Side-chain swaps in a minibinder against the fluoride channel FluC

The site on FluC, a fluoride-specific ion channel from Planctomycetota, posed a mixed chemical problem. Its helices presented a long stretch of aliphatic and aromatic side chains, interrupted by a few polar groups and bordered by charged residues, many of them arginines. A binder had to cover the greasy surface while accommodating those groups. All structures and binding outcomes described here were predicted by computation, and none was measured in an assay.

Target sequence: MNSMNVMNSGLHWLLLACAGAVGTLLRAGCNHLSVRYLGSGFPWATLGVNVLGSFAFGAIIGLSRSRDAMPIAVEKILLVGLLGGFTTFSSFAFQSFEMLENGRPLTGIAYILGTNIATLLAIWGGLRLFGG

Starting binder, 79 residues in two helices: NKKERKKRFKELEKEVTKIIKKAIKKSLKMFKKVVKVLATTSDDDDANEKLKAIAIEAFITLTKAAQEVFDKFENFLEQ

Co-folded model of the target and the binder:
Amino acid sequence: MNSMNVMNSGLHWLLLACAGAVGTLLRAGCNHLSVRYLGSGFPWATLGVNVLGSFAFGAIIGLSRSRDAMPIAVEKILLVGLLGGFTTFSSFAFQSFEMLENGRPLTGIAYILGTNIATLLAIWGGLRLFGG
Amino acid sequence: NKKERKKRFKELEKEVTKIIKKAIKKSLKMFKKVVKVLATTSDDDDANEKLKAIAIEAFITLTKAAQEVFDKFENFLEQ
């Protein structure tokens, strides 16, 4: 059965890996630009990619309301591959911890609450706008 | 079929909205805790310890809310 799963096409696995690489490179580019133009005092890039990625995630789920709009394989490449590489929980968690341990608990709380509320509203907005 | 999937999507949207409303209410409660610490705690080291505890609570609670939303999405995507 391992050779017969729904993702058993070699092309599907290749596309998934490529989408992940593209997502990761986009995130790295966003981080570079954020440091260059906004500085390194606050993780604006991590906030931005997680909010935008959350909106896109909700939008893709909304579009999946009808299977005719998007094949399941394309959904998985976008959700797992592209958005999986573009968004980052690990950077969010590390940055939150770093703020708390480096004597910036108010900044840390604002980041934690702000990121979670913004990402949840973004998911909801994407779901509502693209689910009809 | 499409009729059944549209019904399941409507239920998904309702459940996700409920989770998000609950998370916003919890966030307002945590914000009130922060204001109270700042208003009532004069020692900077003591205030920082209390703020750190609230931050950890916020991280755990709101991350669980996000997990709930993703669990609903995963269930919806299953055939």

Every swap was made in the binder. Each design was compared with the parent sequence, meaning the best one found up to that point.

1. L12I with L77F left predicted binding essentially unchanged, and the parent sequence was kept. L12 had only grazed target I61, and isoleucine made no lasting contact. L77, on the second helix, had packed against target I61 and hydrogen-bonded through its backbone to R67, whereas phenylalanine lay against target R65 and I72. Binder R5 gained a salt bridge to target D68, possibly offsetting losses elsewhere.

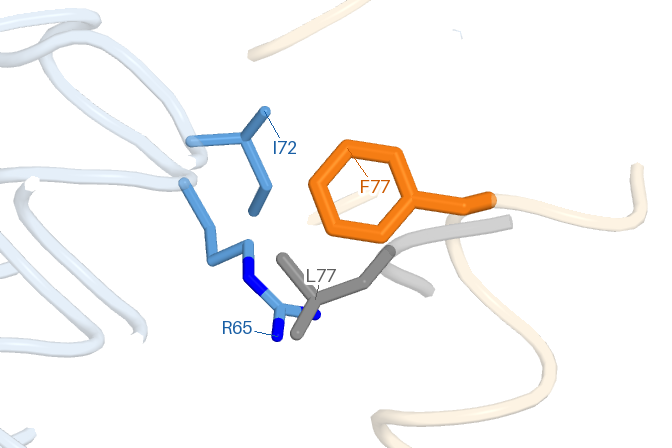
L77F near target R65 and I72, with the old binder laid onto the new pose, the old side chain gray, the new one orange and target residues blue. Dashes in these pictures mark polar contacts in a single prediction; only those that persist from model to model count as bonds in the text.

2. The design carrying F9D and A58S was predicted to bind far more weakly. On the first helix, F9 had covered target I61, G62, R65, L127 and G131; aspartate instead met target S66, hydrogen-bonding to its backbone. Serine at 58 weakened the packing on target L113. Both swaps brought polar groups to largely nonpolar surface, a likely cost that could not be divided between them.

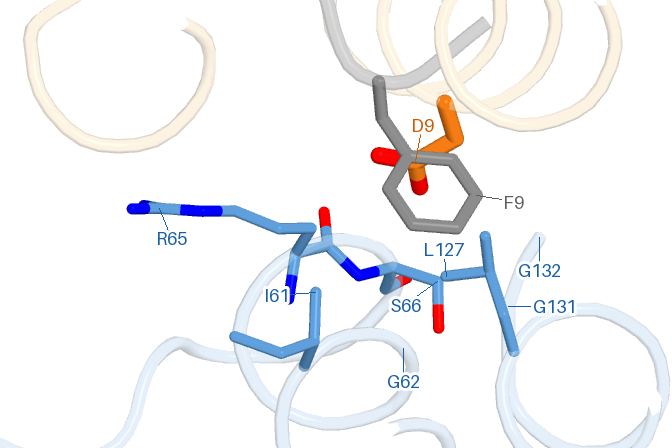
F9D with target I61, G62, R65, S66, L127 and G131.

3. With R5D and F59I, predicted affinity was much lower. R5 had hydrogen-bonded to the backbone of target S64 and lain along R65 and R67. Aspartate held no steady contact, although its charge complemented those arginines. Isoleucine at 59 reached only target I112, giving up the phenylalanine's contacts with F89, F92 and A93. Either loss could have caused the decline.

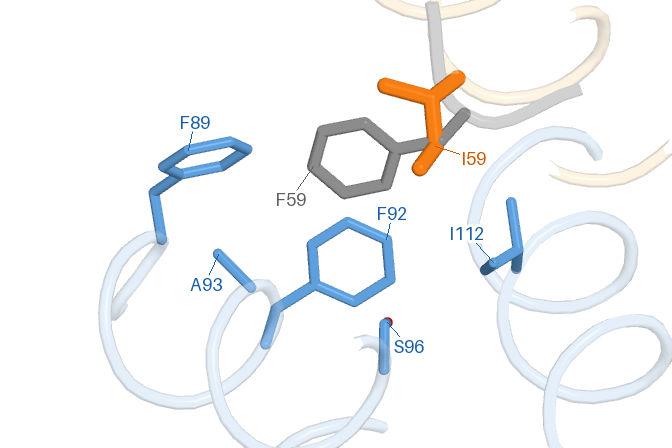
F59I with target F89, F92, A93, S96 and I112.

4. K6R with F9S was about level with the parent sequence by the score and was not retained. Arginine, like lysine, only brushed target R65. Serine surrendered the broad packing of F9, while binder I54 and V69 picked up target I109 and L120. Those gains may have compensated; the ring at position 9 was evidently dispensable in this combination.

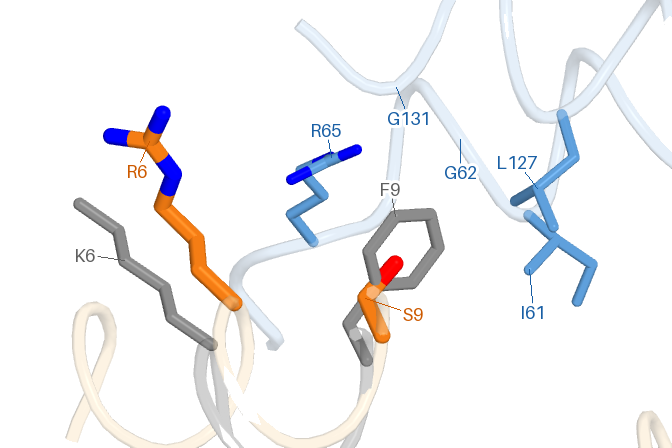
F9S and K6R with target I61, G62, R65, L127 and G131.

5. A58P was strongly disfavored by the calculation. Alanine had packed on target L113; proline kept that contact and added I112 and a backbone hydrogen bond to N116. The contacts therefore did not explain the result. Proline lacks the amide hydrogen that a helix needs, so it probably strained the middle of the binder's second helix.

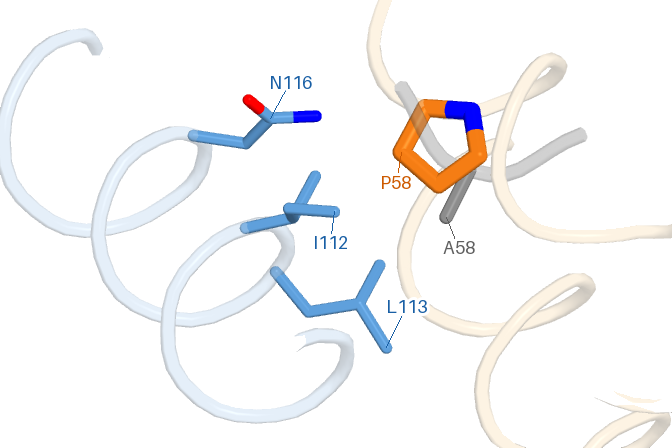
A58P with target I112, L113 and N116.

6. Predicted binding was reduced by E13P with L77M. Proline touched target L127 but forfeited the salt bridge from E13 to target R128, and may have distorted the first helix. Methionine kept target I61 and reached R65, K76 and L79, without the backbone bond to R67. Binder R5 also lost its bond to target S64. Neither swap was tested alone.

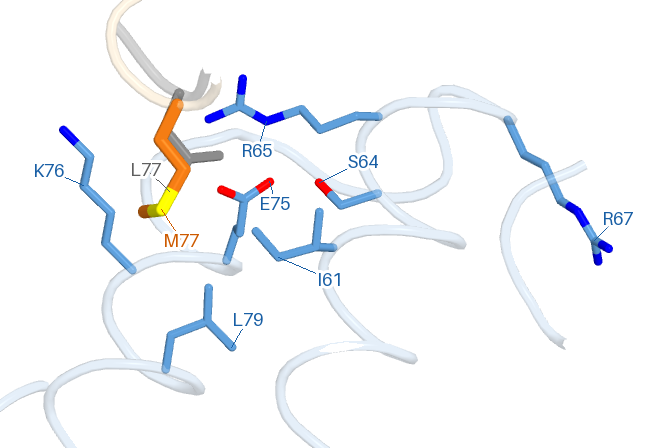
L77M with target I61, R65, R67, K76 and L79.

7. L77F alone was inferior by the score. The ring left target I61 for R65 and E75, and the backbone bond to R67 disappeared. Binder K2 and R5 lost their polar links to target D68 and S64. The bulkier residue may have unsettled this end of the interface, although design 1 had tolerated it alongside L12I.

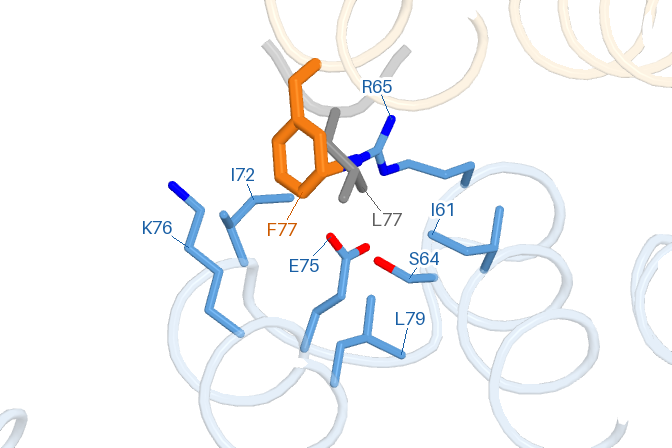
L77F with target I61, S64, R65, I72 and E75.

8. The pair T17A and F73Q was predicted to bind much more weakly. T17 had packed against and hydrogen-bonded to target W124, and F73 had rested on target F57, I61 and I123. Alanine could not form that side-chain bond, and glutamine offered less nonpolar surface. No reliable bound arrangement emerged, so the new contacts and each swap's share of the loss were unknown.

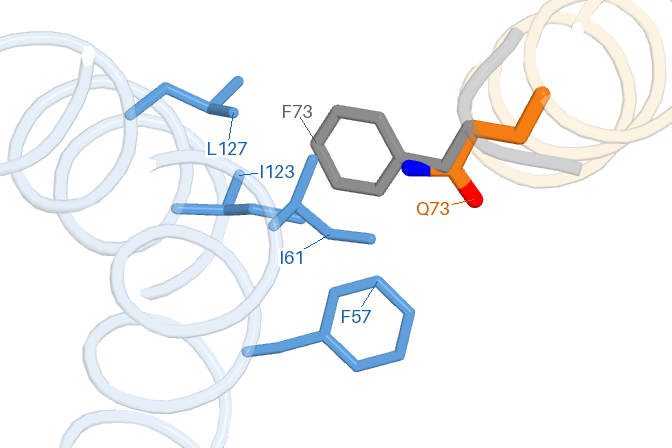
F73Q with target F57, I61, I123 and L127.

9. F9M with N48H gave a far lower predicted affinity. Methionine replaced the ring that had spanned target I61 and L127, and histidine replaced an asparagine resting on target P105. The swaps lay at opposite ends of the interface, and the complex was too uncertain to show what either new side chain did.

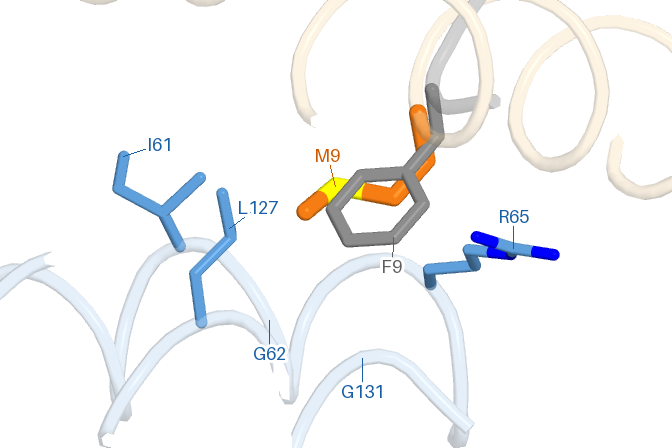
F9M with target I61, G62, R65, L127 and G131.

10. A66T made no appreciable difference to predicted binding, and the parent sequence stood. Alanine, on the second helix, had made no steady contact. Threonine came lightly against target N116, T119 and L120 but formed no hydrogen bond, suggesting that there was room here that it did little to exploit.

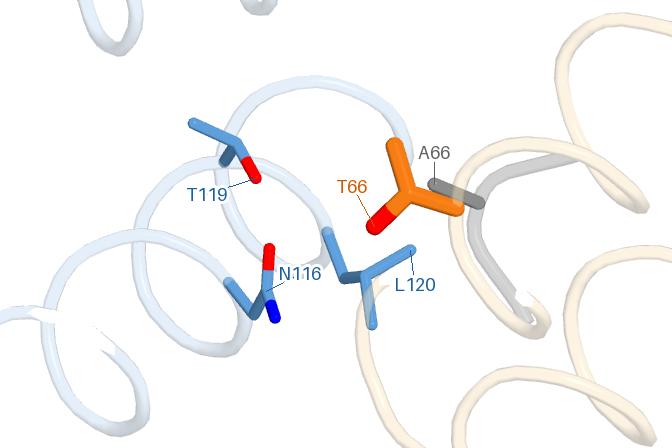
A66T with target N116, T119 and L120.

11. F9M combined with L77F was far inferior by the score. Both replaced residues had packed on target I61, and the binder could not be placed with confidence. F9M was shared with design 9, which cast suspicion on methionine, but it was never isolated and L77F was itself unfavorable. Loss of the ring alone was an incomplete explanation, given design 4.

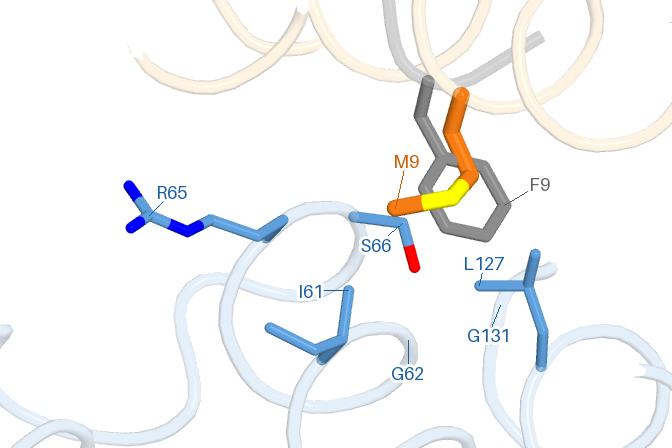
F9M with target I61, G62, R65, S66, L127 and G131.

12. The calculation disfavored F59W. Tryptophan preserved the phenylalanine's contacts with target F89, F92 and A93 and extended to S96 and I112. The wider contact did not account for the decline. One possibility was that the larger indole, with its polar NH, fitted this patch less comfortably.

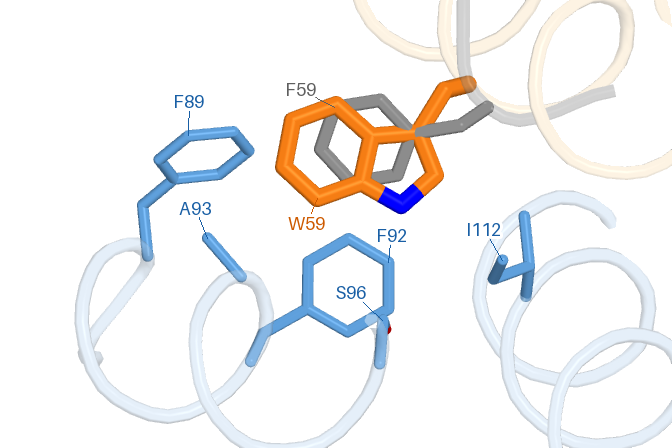
F59W with target F89, F92, A93, S96 and I112.

13. S27A was predicted to bind more tightly and became the parent sequence. Both serine and alanine packed on target I117 from the first helix, and binder A58 lost its contact with target L113, so the contacts offered no clear reason. Plausibly, alanine helped by removing a hydroxyl from a greasy surface and by stabilizing the helix.

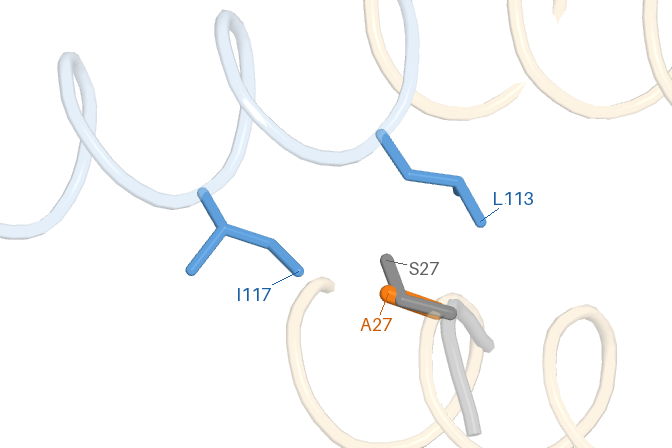
S27A with target L113 and I117.

14. Predicted affinity was about the same after K6E, which was not carried forward. Lysine had scarcely met target R65, whereas glutamate formed a salt bridge with it. At this edge of the interface, the attraction may have been cancelled by the cost of desolvating and ordering the side chains.

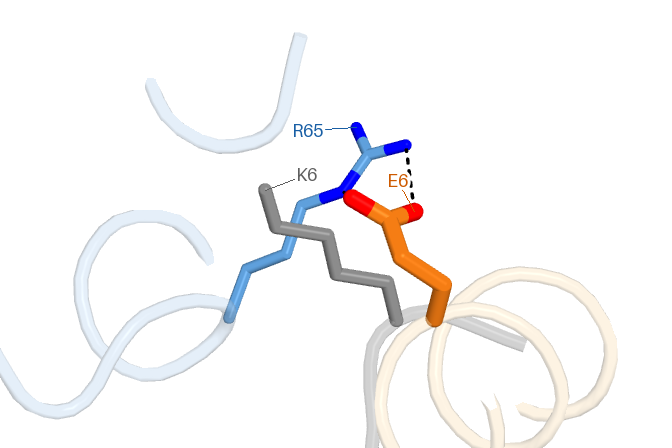
K6E with target R65.

15. A66N with F73Q improved predicted binding, and both entered the parent sequence alongside S27A. Alanine had just reached target L120. Asparagine packed against it and hydrogen-bonded to target T119 and to both the side chain and backbone of N116. Glutamine retained target F57 and I61 but lost I123 and L127. An amide satisfying polar groups within a greasy surface was a plausible source of the gain, though neither swap was isolated. F73Q, also present in design 8, was thus acceptable in this setting.

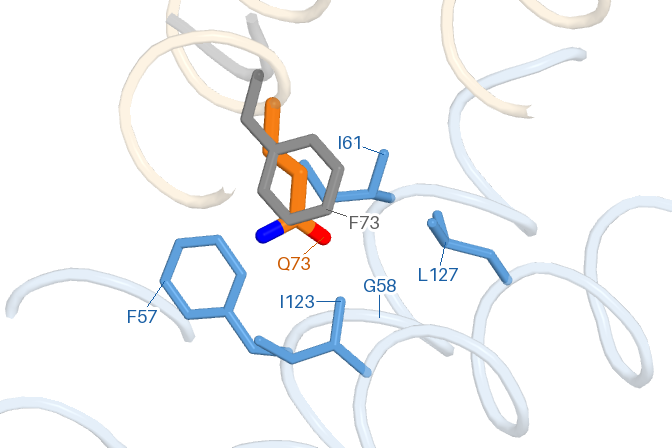
F73Q with target F57, G58, I61, I123 and L127.

16. K6D was neither favored nor disfavored by the calculation and was set aside. Aspartate turned a like-charge approach to target R65 into a salt bridge. However, binder K10 came close to that arginine, and binder K2 lost its bridge to target D68. As in design 14, the new charge pair brought no net predicted benefit.

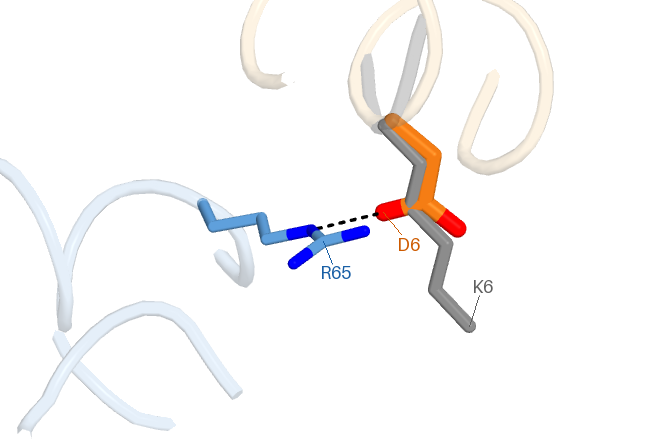
K6D with target R65.

17. K6E with E13R left predicted binding much as it was, so the parent sequence remained. Glutamate at 6 again paired with target R65. Arginine at 13 gave up the salt bridge to target R128 and sat near the positive charges of R65 and R128. The effects may have cancelled, or these peripheral charges may simply have mattered little.

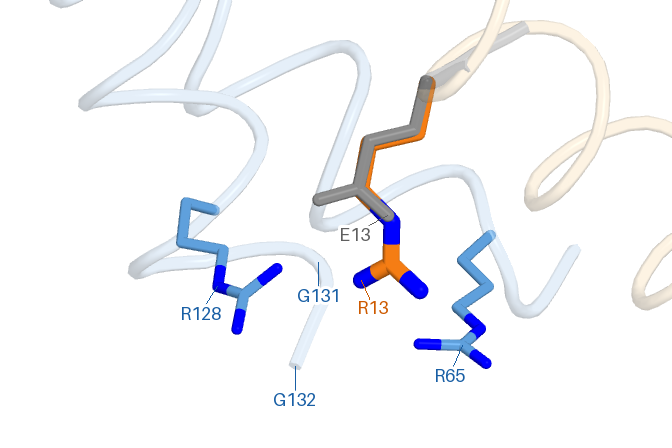
E13R with target R65, R128, G131 and G132.

18. N48D produced no clear change in predicted affinity and was not adopted. Aspartate packed on target P105 just as asparagine had. The two side chains have similar shapes, and the added charge found no partner, which was consistent with the neutral outcome.

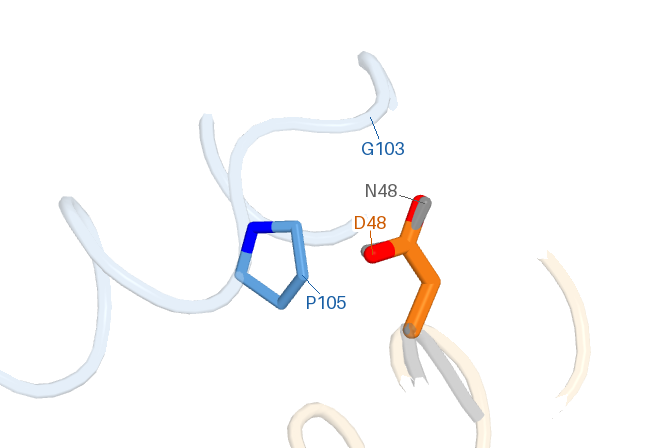
N48D with target G103 and P105.

The best sequence overall was design 15, carrying S27A, A66N and F73Q. It was far superior to the starting binder by the score, and its interface was modelled with confidence.

Final binder: NKKERKKRFKELEKEVTKIIKKAIKKALKMFKKVVKVLATTSDDDDANEKLKAIAIEAFITLTKANQEVFDKQENFLEQ

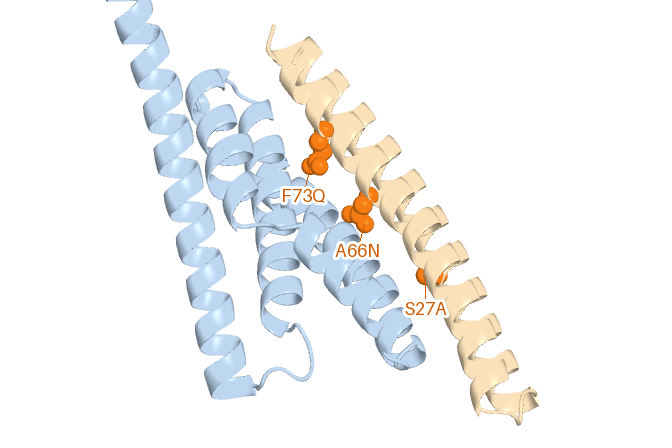
The whole final complex, with the target pale blue, the binder pale orange and side chains that differ from the start shown as orange spheres.

Taken together, the predictions favored a nonpolar binder face with polar groups placed where the target could pair with them. Binder I20, A27, V34, L38, L51, A55 and L62 covered the target's hydrophobic stretch from L100 to W124, with alanine preferred to serine against target I117. Phenylalanine at binder position 59 suited target F89 and F92 better than tryptophan did, and leucine at 77 suited the I61 region better than phenylalanine. Binder F9 packed broadly between target I61 and L127, though serine was tolerated there in one pairing. Asparagine at binder position 66, bonded to target N116 and T119, was favored together with glutamine at 73. Binder R5 and T17 supplied hydrogen bonds to target S64 and W124, but their individual worth was not established.

The predictions argued against proline within the helices and against enlarging side chains merely to add contact. Designs with aspartate or methionine at binder position 9 also fared badly, although always with a second swap. Charge changes at binder positions 6, 13 and 48 offered no predicted gain, even when they created a salt bridge.